# Side-chain recognition between a minibinder and TsaE

The target was the tRNA threonylcarbamoyladenosine biosynthesis protein TsaE from Candidatus Amesbacteria, or possibly one domain of it.

Target sequence: MVIHSHKELIKLAKDILGLHPEIIALSGPLGAGKTTLTKEIAKQLGITENIISPTYVLETEYKIPDSDKLFIHIDCYRMETLNELIRLGIEKRINQNNIIVIEWADKFPEFFKKYSTTYVNISLGGDENERTIEIV

Starting 74-residue minibinder: QPPIIEPLLNNPTREDLEALQARLAAFRAEWLAEEDEAEARGGPSEEDYEKSLRFEHRHEEYELVFFEMEIQLR

Backbone model:
Amino acid sequence: MVIHSHKELIKLAKDILGLHPEIIALSGPLGAGKTTLTKEIAKQLGITENIISPTYVLETEYKIPDSDKLFIHIDCYRMETLNELIRLGIEKRINQNNIIVIEWADKFPEFFKKYSTTYVNISLGGDENERTIEIV
Amino acid sequence: QPPIIEPLLNNPTREDLEALQARLAAFRAEWLAEEDEAEARGGPSEEDYEKSLRFEHRHEEYELVFFEMEIQLR
């Protein structure tokens, strides 16, 4: 699908959540909109805290309103090995039935295939606002 | 092609790293303030969507430079 606007970003976030994902694996180049989409997904879950890119700190957690689930935001960009991701305790958190958004997930593609992962691939389009979205 | 990254990576100092950290913090604050203003107007417009994509791109560029400087200055 192709998006050009905030309205379409909202619809994309709702469509992703309608798949009832455990892991949302975001891939795309710099400036593709991975964090922008993550912020919209969080808004659709009712999260009111400001979502800040976790690239430097690797991981942030947010409570999902009216739920026992956490919204967990991870960025794999700085990780050189899979063991760094595992040391964050991601396997335990997947088993706790949280909603996990992972930016730069294509750094560890074989790991995420073992789980119920919704892959969202973002490509730059023909203008500054156009993004091509593939959900697998 | 980010225009500000390459000069910052040419023999960085601790002062350069601290300055970049301050710029990154100020940039994050600007981004959050723009989001708060958009929500106060009833939600983001198309112009706000464009801004979010640009903020995200620039923020990622700053973070990449920061990581590289940190590595060089160990």
């Amino acid at each position: 699908m192709v998006i050009h606007s905030h309205k379409e970003l909202i619809k994309l976030a709702k469509d992703i959540l309608g798949l009832h994902p455990e892991i949302i694996a975001l891939s795309g180049p710099l400036g593709a909109g991975k964090t922008t989409l993550t912020k919209e997904i969080a808004k659709q879950l009712g999260i009111t805290e400001n979502i800040i890119s976790p690239t430097y700190v690797l991981e942030t957690e947010y409570k999902i309103p009216d739920s026992d689930k956490l919204f967990i935001h991870i960025d794999c960009y700085r990780m050189e090995t899979l063991n760094e991701l595992i040391r964050l305790g991601i396997e335990k958190r997947i088993n706790q039935n949280n909603i996990i958004v992972i930016e730069w997930a294509d750094k560890f593609p074989e790991f995420f295939k073992k789980y119920s992962t919704t892959y969202v691939n973002i490509s730059l389009g023909g203008d500054e606002n156009e993004r091509t979205i593939e959900i697998v | 092609q980010p225009p500000i990254i390459e000069p910052l990576l040419n023999n960085p100092t601790r002062e350069d790293l601290e300055a970049l950290q301050a710029r990154l913090a100020a940039f994050r604050a600007e981004w959050l303030a723009e989001e708060d203003e958009a929500e106060a107007r009833g939600g983001p417009s198309e112009e706000d969507y464009e801004k979010s994509l640009r903020f995200e791109h620039r923020h990622e560029e700053y973070e990449l430079v920061f990581f590289e400087m940190e590595i060089q200055l160990r």

The site centred on target residues P29 to T36, a glycine-rich loop and helix tip of the kind that commonly holds nucleotide phosphates. The binder's second helix ran across it, from target H6 and N129 at one end to target Y56, Y77 and R78 at the other. Its first helix lay against target K39, K43 and N50.

Every structure and binding outcome described here came from computation rather than experiment. Each variant was built on, and compared with, the current lead, initially the starting design.

## E46D and E63M

In a word, the prediction for E46D with E63M was better. In the second helix, binder E46 had only grazed the target, whereas the shorter aspartate rested against target S5 and hydrogen-bonded to the H6 backbone. Binder M63 gave up a hydrogen bond to target T55 but lay against both T55 and Y56. Either edit could have supplied the gain, and both were carried forward.

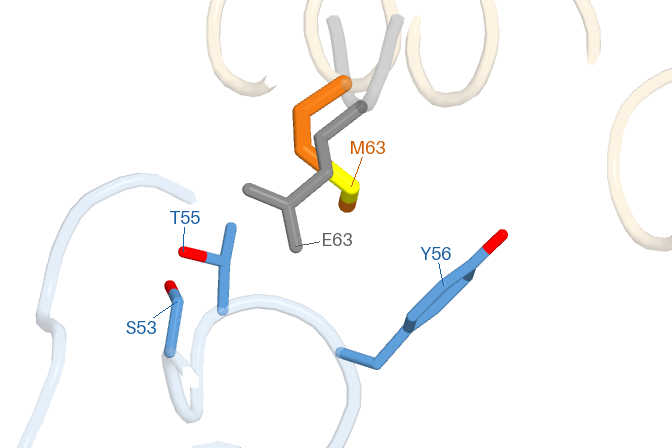
E63M beside target S53, T55 and Y56, with the old side chain gray, the new one orange and target residues blue. Here and below, any dashes link polar atoms that lie close in one sampled model; a bond that most other predictions lack is treated as absent in the text.

## D36Q

With D36Q, the binder was expected to hold the target much as before. The first-helix aspartate had only brushed target N50, and glutamine found no lasting partner, so little seemed at stake. The lead was unchanged.

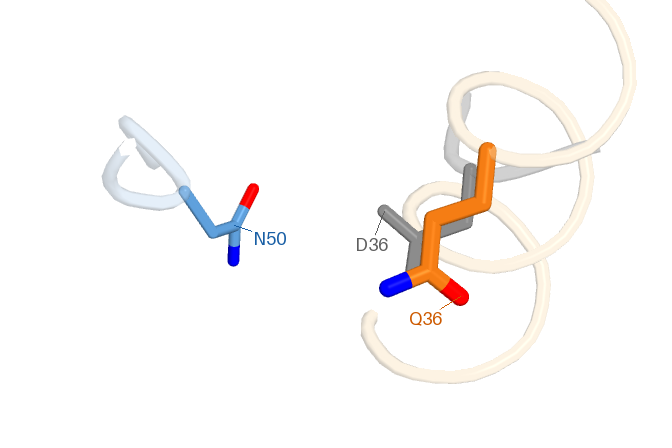
D36Q beside target N50.

## E56L and M63A

Following E56L and M63A, the binder was predicted to bind far less tightly, and could not be placed reliably on the target. Binder E56 had hydrogen-bonded to the target backbone from G33 to T36, much as a phosphate would. Leucine cannot do this, a likely cause of the loss, although alanine also removed most of the side chain that had met target T55 and Y56. Neither edit was kept.

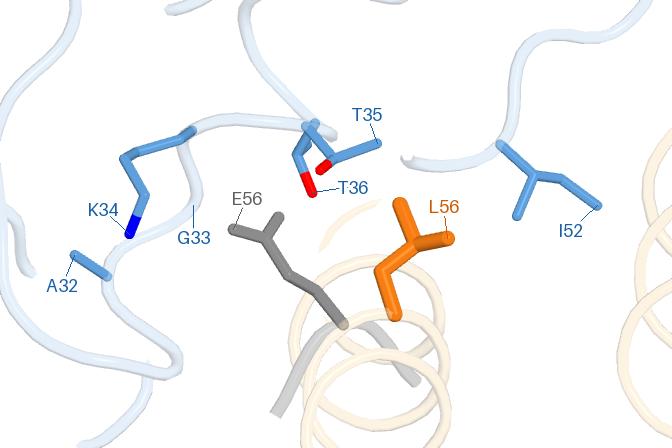
E56L with target A32 to T36 and I52.

## P44N

For P44N, the predicted outcome was essentially unchanged affinity. Both residues at this binder loop position touched target H6 and hydrogen-bonded to it through their own backbone, an interaction that apparently did not require proline. The lead retained P44.

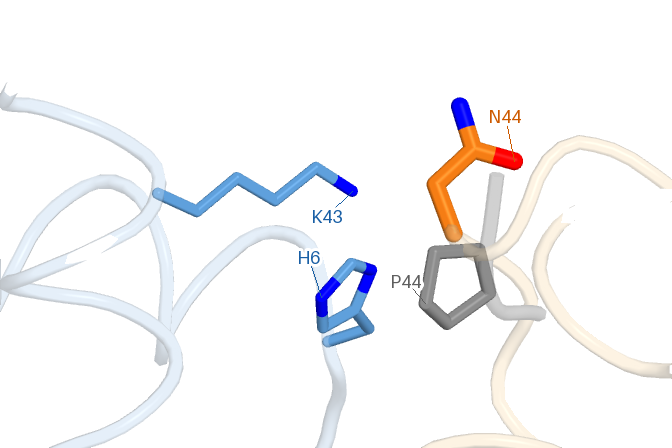
P44N near target H6 and K43.

## D46E and E70N

The computed verdict on D46E with E70N was worse, and both were dropped. Glutamate at binder position 46 preserved the contact with target S5 and the bond to the H6 backbone. Binder N70, far along the second helix, lost the salt bridge to target R78. That loss seemed the likelier cause, though the edits were not separated.

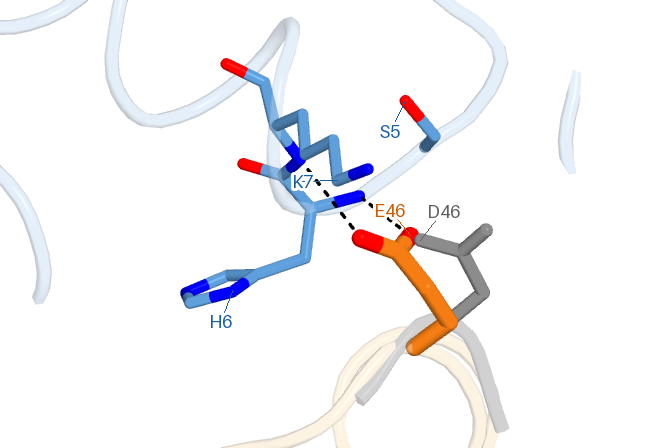
D46E beside target S5, H6 and K7.

## W31E and E56T

With W31E and E56T, the binder was expected to bind far less avidly. Binder E31 exchanged tryptophan's contacts with target T35 and K39 for a salt bridge to K39. Binder T56 touched only target T35, presumably too short to reach the backbone groups that had held glutamate. The pair was discarded.

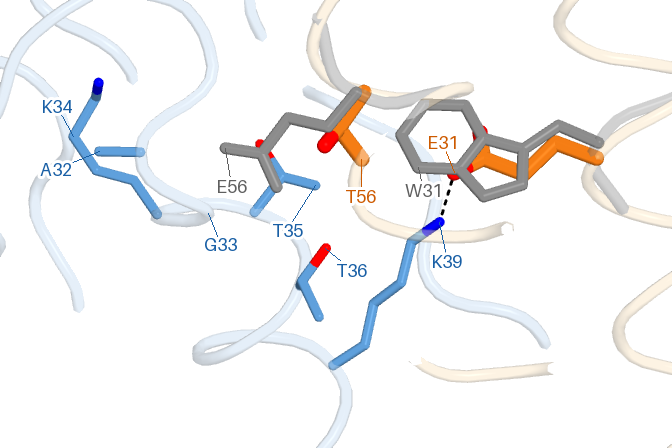
E56T and W31E with target A32 to T36 and K39.

## L32R and F67H

Following L32R and F67H, modelled binding was about as tight as that of the current lead, which stayed in place. Binder R32 kept target N50 but lost I52, while binder H67 kept target Y77 and R78 but lost T55. Arginine's long stem and histidine's flat ring may have replaced enough of the original surfaces.

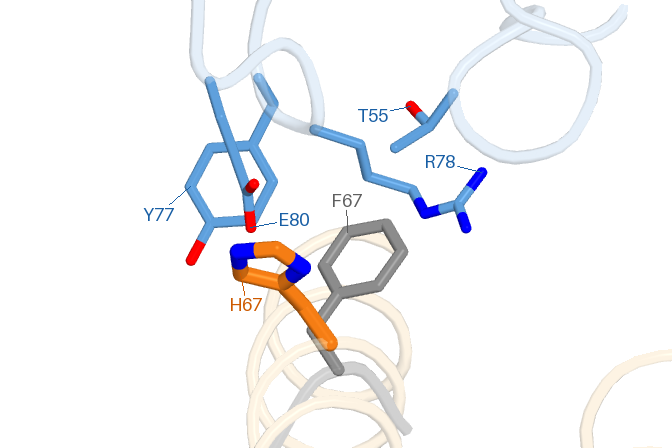
F67H among target T55, Y77, R78 and E80.

## L64M and F66I

For L64M with F66I, the predicted outcome was a gain of affinity. Binder L64 had contacted target Y77, and the flexible methionine reached L30 as well. Binder I66 only skimmed target Y56, where phenylalanine had rested. Elsewhere, binder D36 gained a hydrogen bond to target N50. Better nonpolar fit at position 64 was a plausible but unisolated cause, and both edits entered the lead.

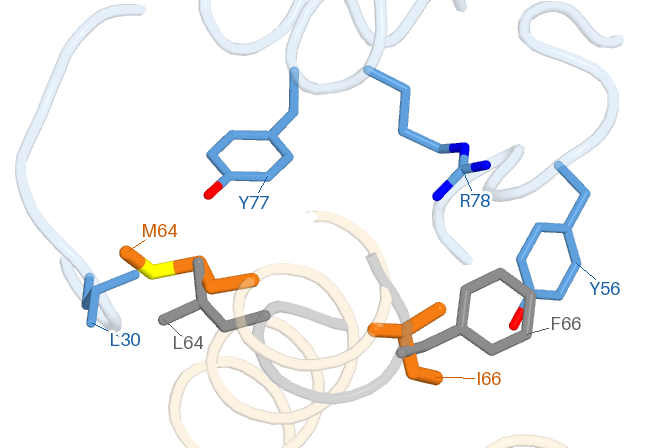
L64M and F66I with target L30, Y56, Y77 and R78.

## E35R and R74K

Put briefly, E35R with R74K was predicted to be far worse. Binder E35 had formed a salt bridge with target K39, and binder R74 another with target E80. Both vanished and the binder sat differently, leaving its R35 at the fringe of target P29 and L30. Charge reversal beside the target lysine may have displaced it, although the other edit could have contributed. Neither was retained.

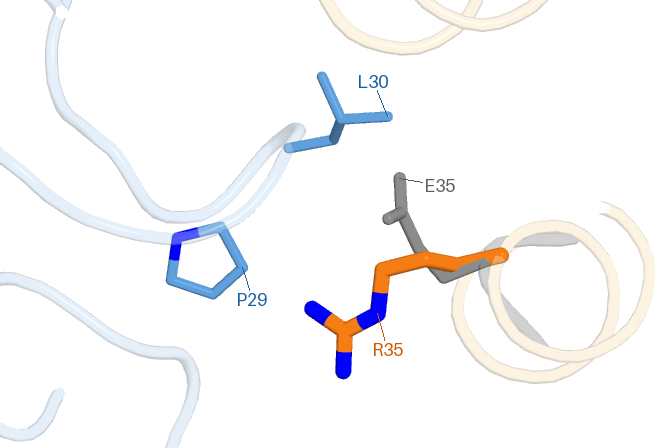
E35R near target P29 and L30, with the old binder laid onto the new pose.

## D36Q and E56L

With D36Q and E56L, the binder was expected to bind much less avidly, and no dependable arrangement of the complex emerged. Because D36Q alone had been neutral in an earlier lead, suspicion fell on binder L56, which offered only hydrocarbon to the backbone amides of target G33 to T36. The lead stood.

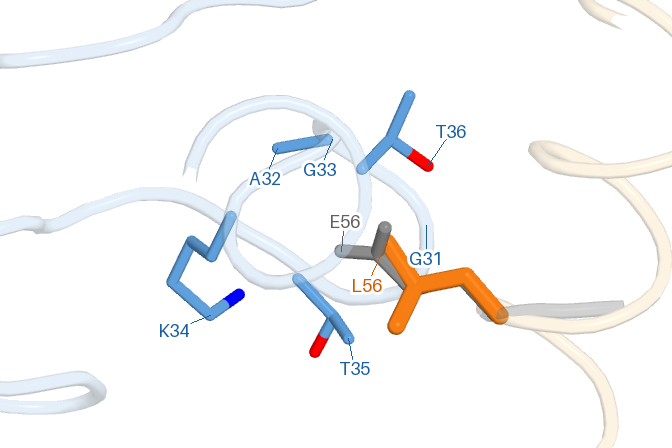
E56L beside target G31 to T36, with the variant laid onto the earlier design's pose.

## P44K and R74E

Following P44K and R74E, the binder was predicted to bind less tightly. Binder K44 still touched target H6 but lost its backbone hydrogen bond. At the binder's terminus, E74 could not reproduce arginine's salt bridge to the acidic target E80. Either loss might have mattered, and both edits were set aside.

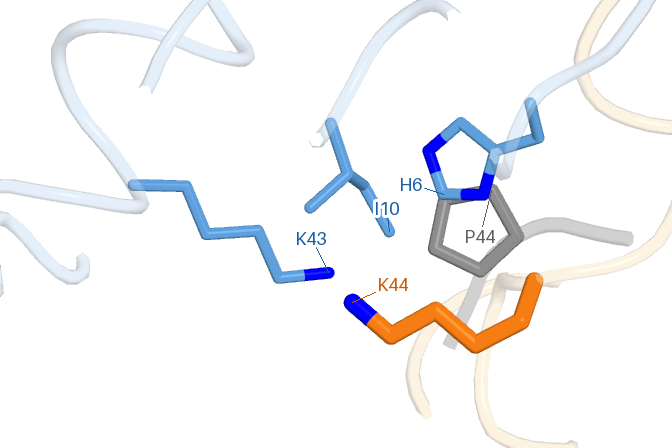
P44K near target H6, I10 and K43.

## Y49W

For Y49W, the prediction was little change in affinity. Binder Y49, early in the second helix, had nestled among target H4, S5, H6, L9 and N129. Tryptophan also reached target I3, T36 and R131 and added a hydrogen bond to the H4 backbone. Losses elsewhere, including the bond from binder S52 to target T36, may have offset this broader footprint. Tyrosine stayed.

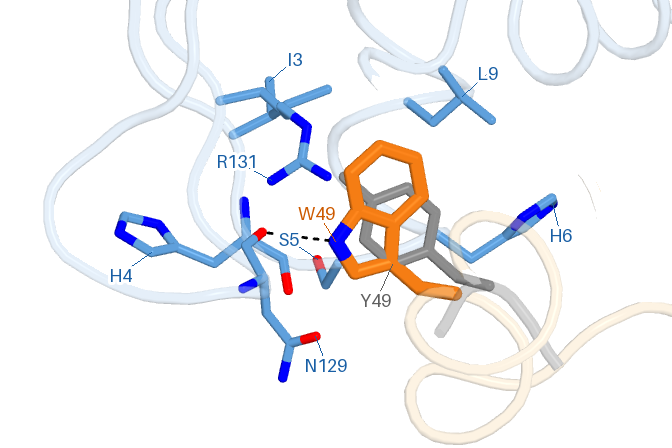
Y49W among target I3 to H6, L9, N129 and R131.

## E56T and H57L

In short, E56T with H57L was computed to be far worse, and was not adopted. Binder L57 preserved histidine's contacts with target L30 and G31. Binder T56 hydrogen-bonded to target T36 but lost the backbone network, again suggesting that a short hydroxyl side chain could not replace glutamate's reach and charge.

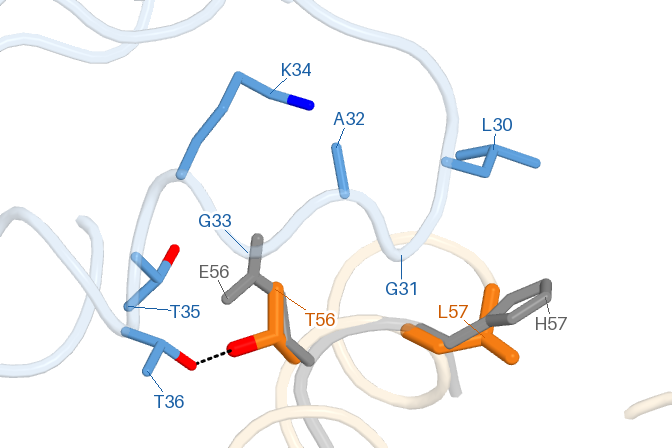
E56T and H57L along target L30 to T36.

## R28F and E70N

With R28F and E70N, the binder was expected to bind less avidly. In the first helix, binder F28 still leaned on target I52 but could not donate arginine's hydrogen bond to the S53 backbone. Binder N70 again forfeited the salt bridge to target R78. The cost could not be divided between these polar losses, and the lead remained.

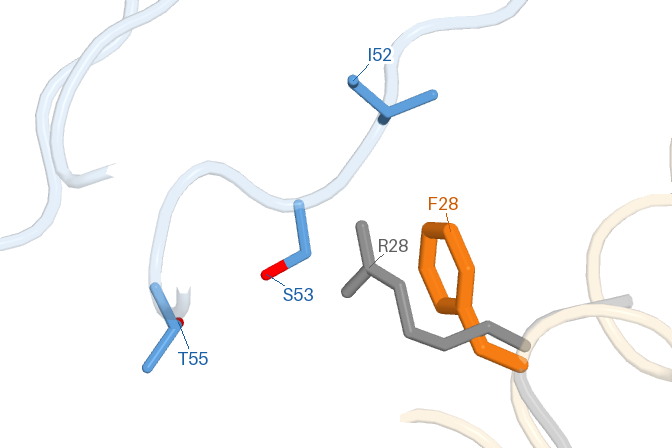
R28F beside target I52, S53 and T55.

## E60D and F67Y

Following E60D and F67Y, predicted binding roughly matched the current lead's, and neither edit was taken up. Binder D60 kept the contact with target L30 and the bond to the G31 backbone, but lost the salt bridge to K34. Binder Y67 added a hydrogen bond to target E80. The effects may have cancelled, or each may have been small.

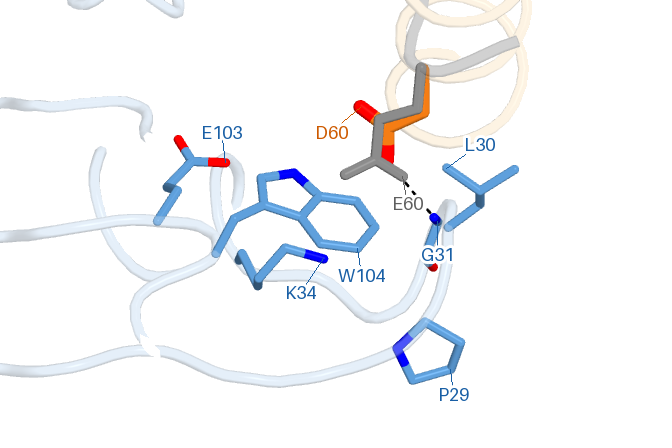
E60D with target P29, L30, G31, K34, E103 and W104.

## Y49M and E70W

For Y49M with E70W, the predicted outcome was a loss of affinity. Binder M49 still met target S5, H6 and L9 but lost H4 and N129, including the hydrogen bond to the latter's backbone. Binder W70 found nothing steady to replace the salt bridge to target R78. Both changes could have hurt, and neither was kept.

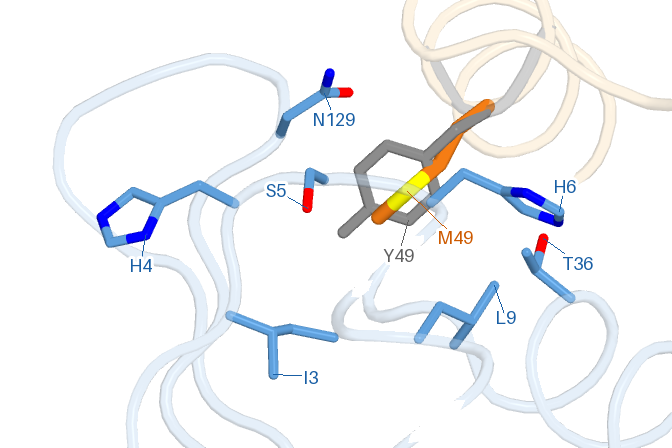
Y49M among target I3 to H6, L9, T36 and N129.

## P44Y

In a word, the prediction for P44Y was neutral. Binder Y44 touched target H6 and retained the backbone hydrogen bond, as asparagine had, while its ring found no additional partner. Proline remained in the lead.

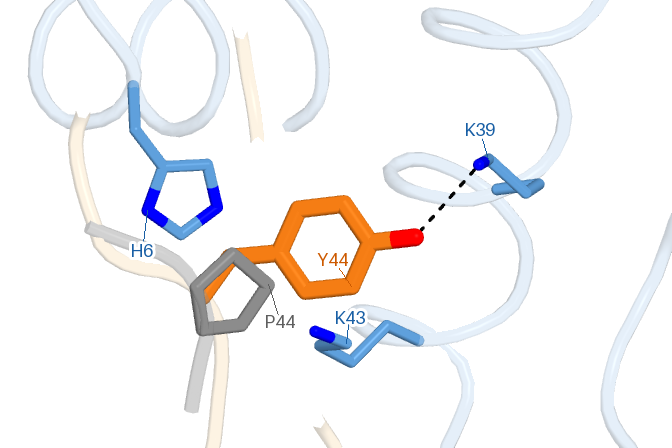
P44Y near target H6, K39 and K43.

## E35Q

With E35Q, the binder was expected to bind more avidly. Binder position 35 left its salt bridge with target K39 to lie against target N50 and hydrogen-bond to the I51 backbone. The backbone of binder L32 also gained a bond to target N50. An amide can donate hydrogen bonds where a carboxylate cannot, which may explain the change of partners. This variant became the lead.

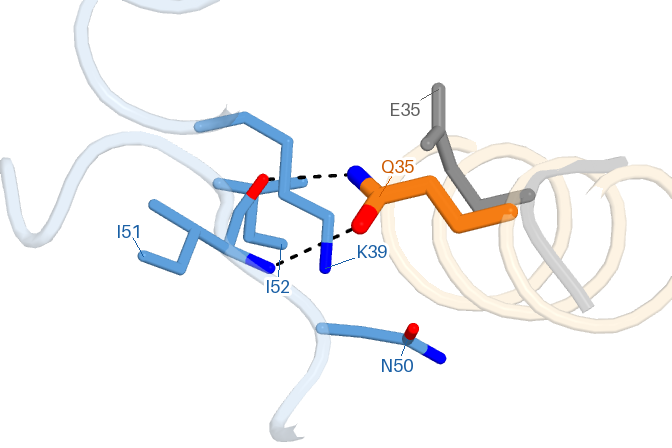
E35Q with target K39, N50, I51 and I52.

## L53Y and E60Y

Following L53Y and E60Y, the binder was predicted to bind far less tightly. Binder Y53 added contacts with target A32 and G33. Binder Y60 hydrogen-bonded to target S53, D75, E103 and W104, but surrendered the G31 backbone bond and the K34 salt bridge. The new contacts did not explain the result; losing the carboxylate or crowding the loop with rings might have. The lead was unchanged.

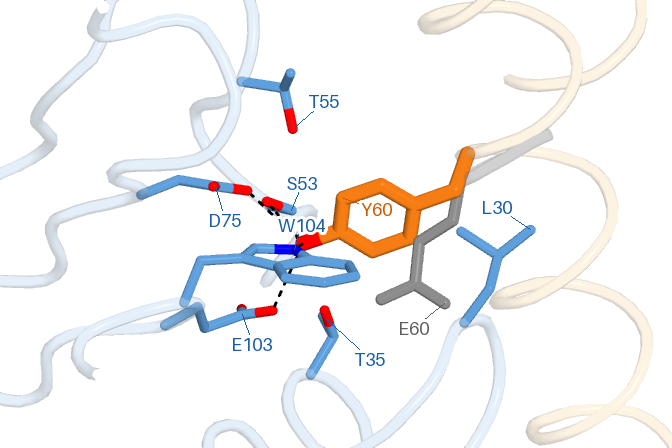
E60Y among target L30, T35, S53, T55, D75, E103 and W104.

## The resulting design

The best design carried E35Q, E46D, E63M, L64M and F66I, and its predicted binding was far better than that of the start.

Final sequence: QPPIIEPLLNNPTREDLEALQARLAAFRAEWLAEQDEAEARGGPSDEDYEKSLRFEHRHEEYMMVIFEMEIQLR

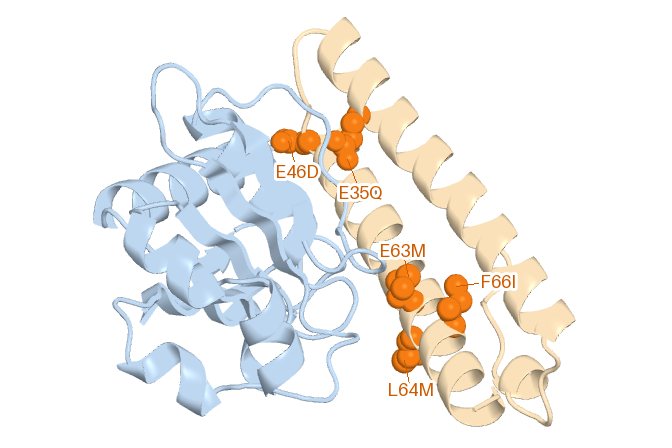
The whole final complex, with the target pale blue, the binder pale orange and side chains that differ from the start as orange spheres.

## What this target wants from a binder

Above all, the predictions favored glutamate at binder position 56, reaching the backbone of target G33 to T36. Every variant with leucine or threonine there fared far worse, although each carried a second edit. They also favored an acid at binder position 60, beside target G31 and K34: a variant with aspartate was tolerated, while one with tyrosine was not.

Around this centre, favored designs placed an aromatic residue at binder position 49, methionines at 63 and 64 against target T55, L30 and Y77, and a ring at binder position 67. They kept binder E70 and R74 paired with target R78 and E80, since variants lacking either bridge ranked lower, though always with another edit present. At binder position 35, glutamine outperformed glutamate on its own, while position 44 accepted varied residues when its backbone bond survived.

The predictions argued against removing the central carboxylates, breaking the salt bridges near the binder's end, or, more tentatively, placing arginine at binder position 35 beside target K39. Larger side chains that simply touched more of the target brought no reliable gain in predicted affinity.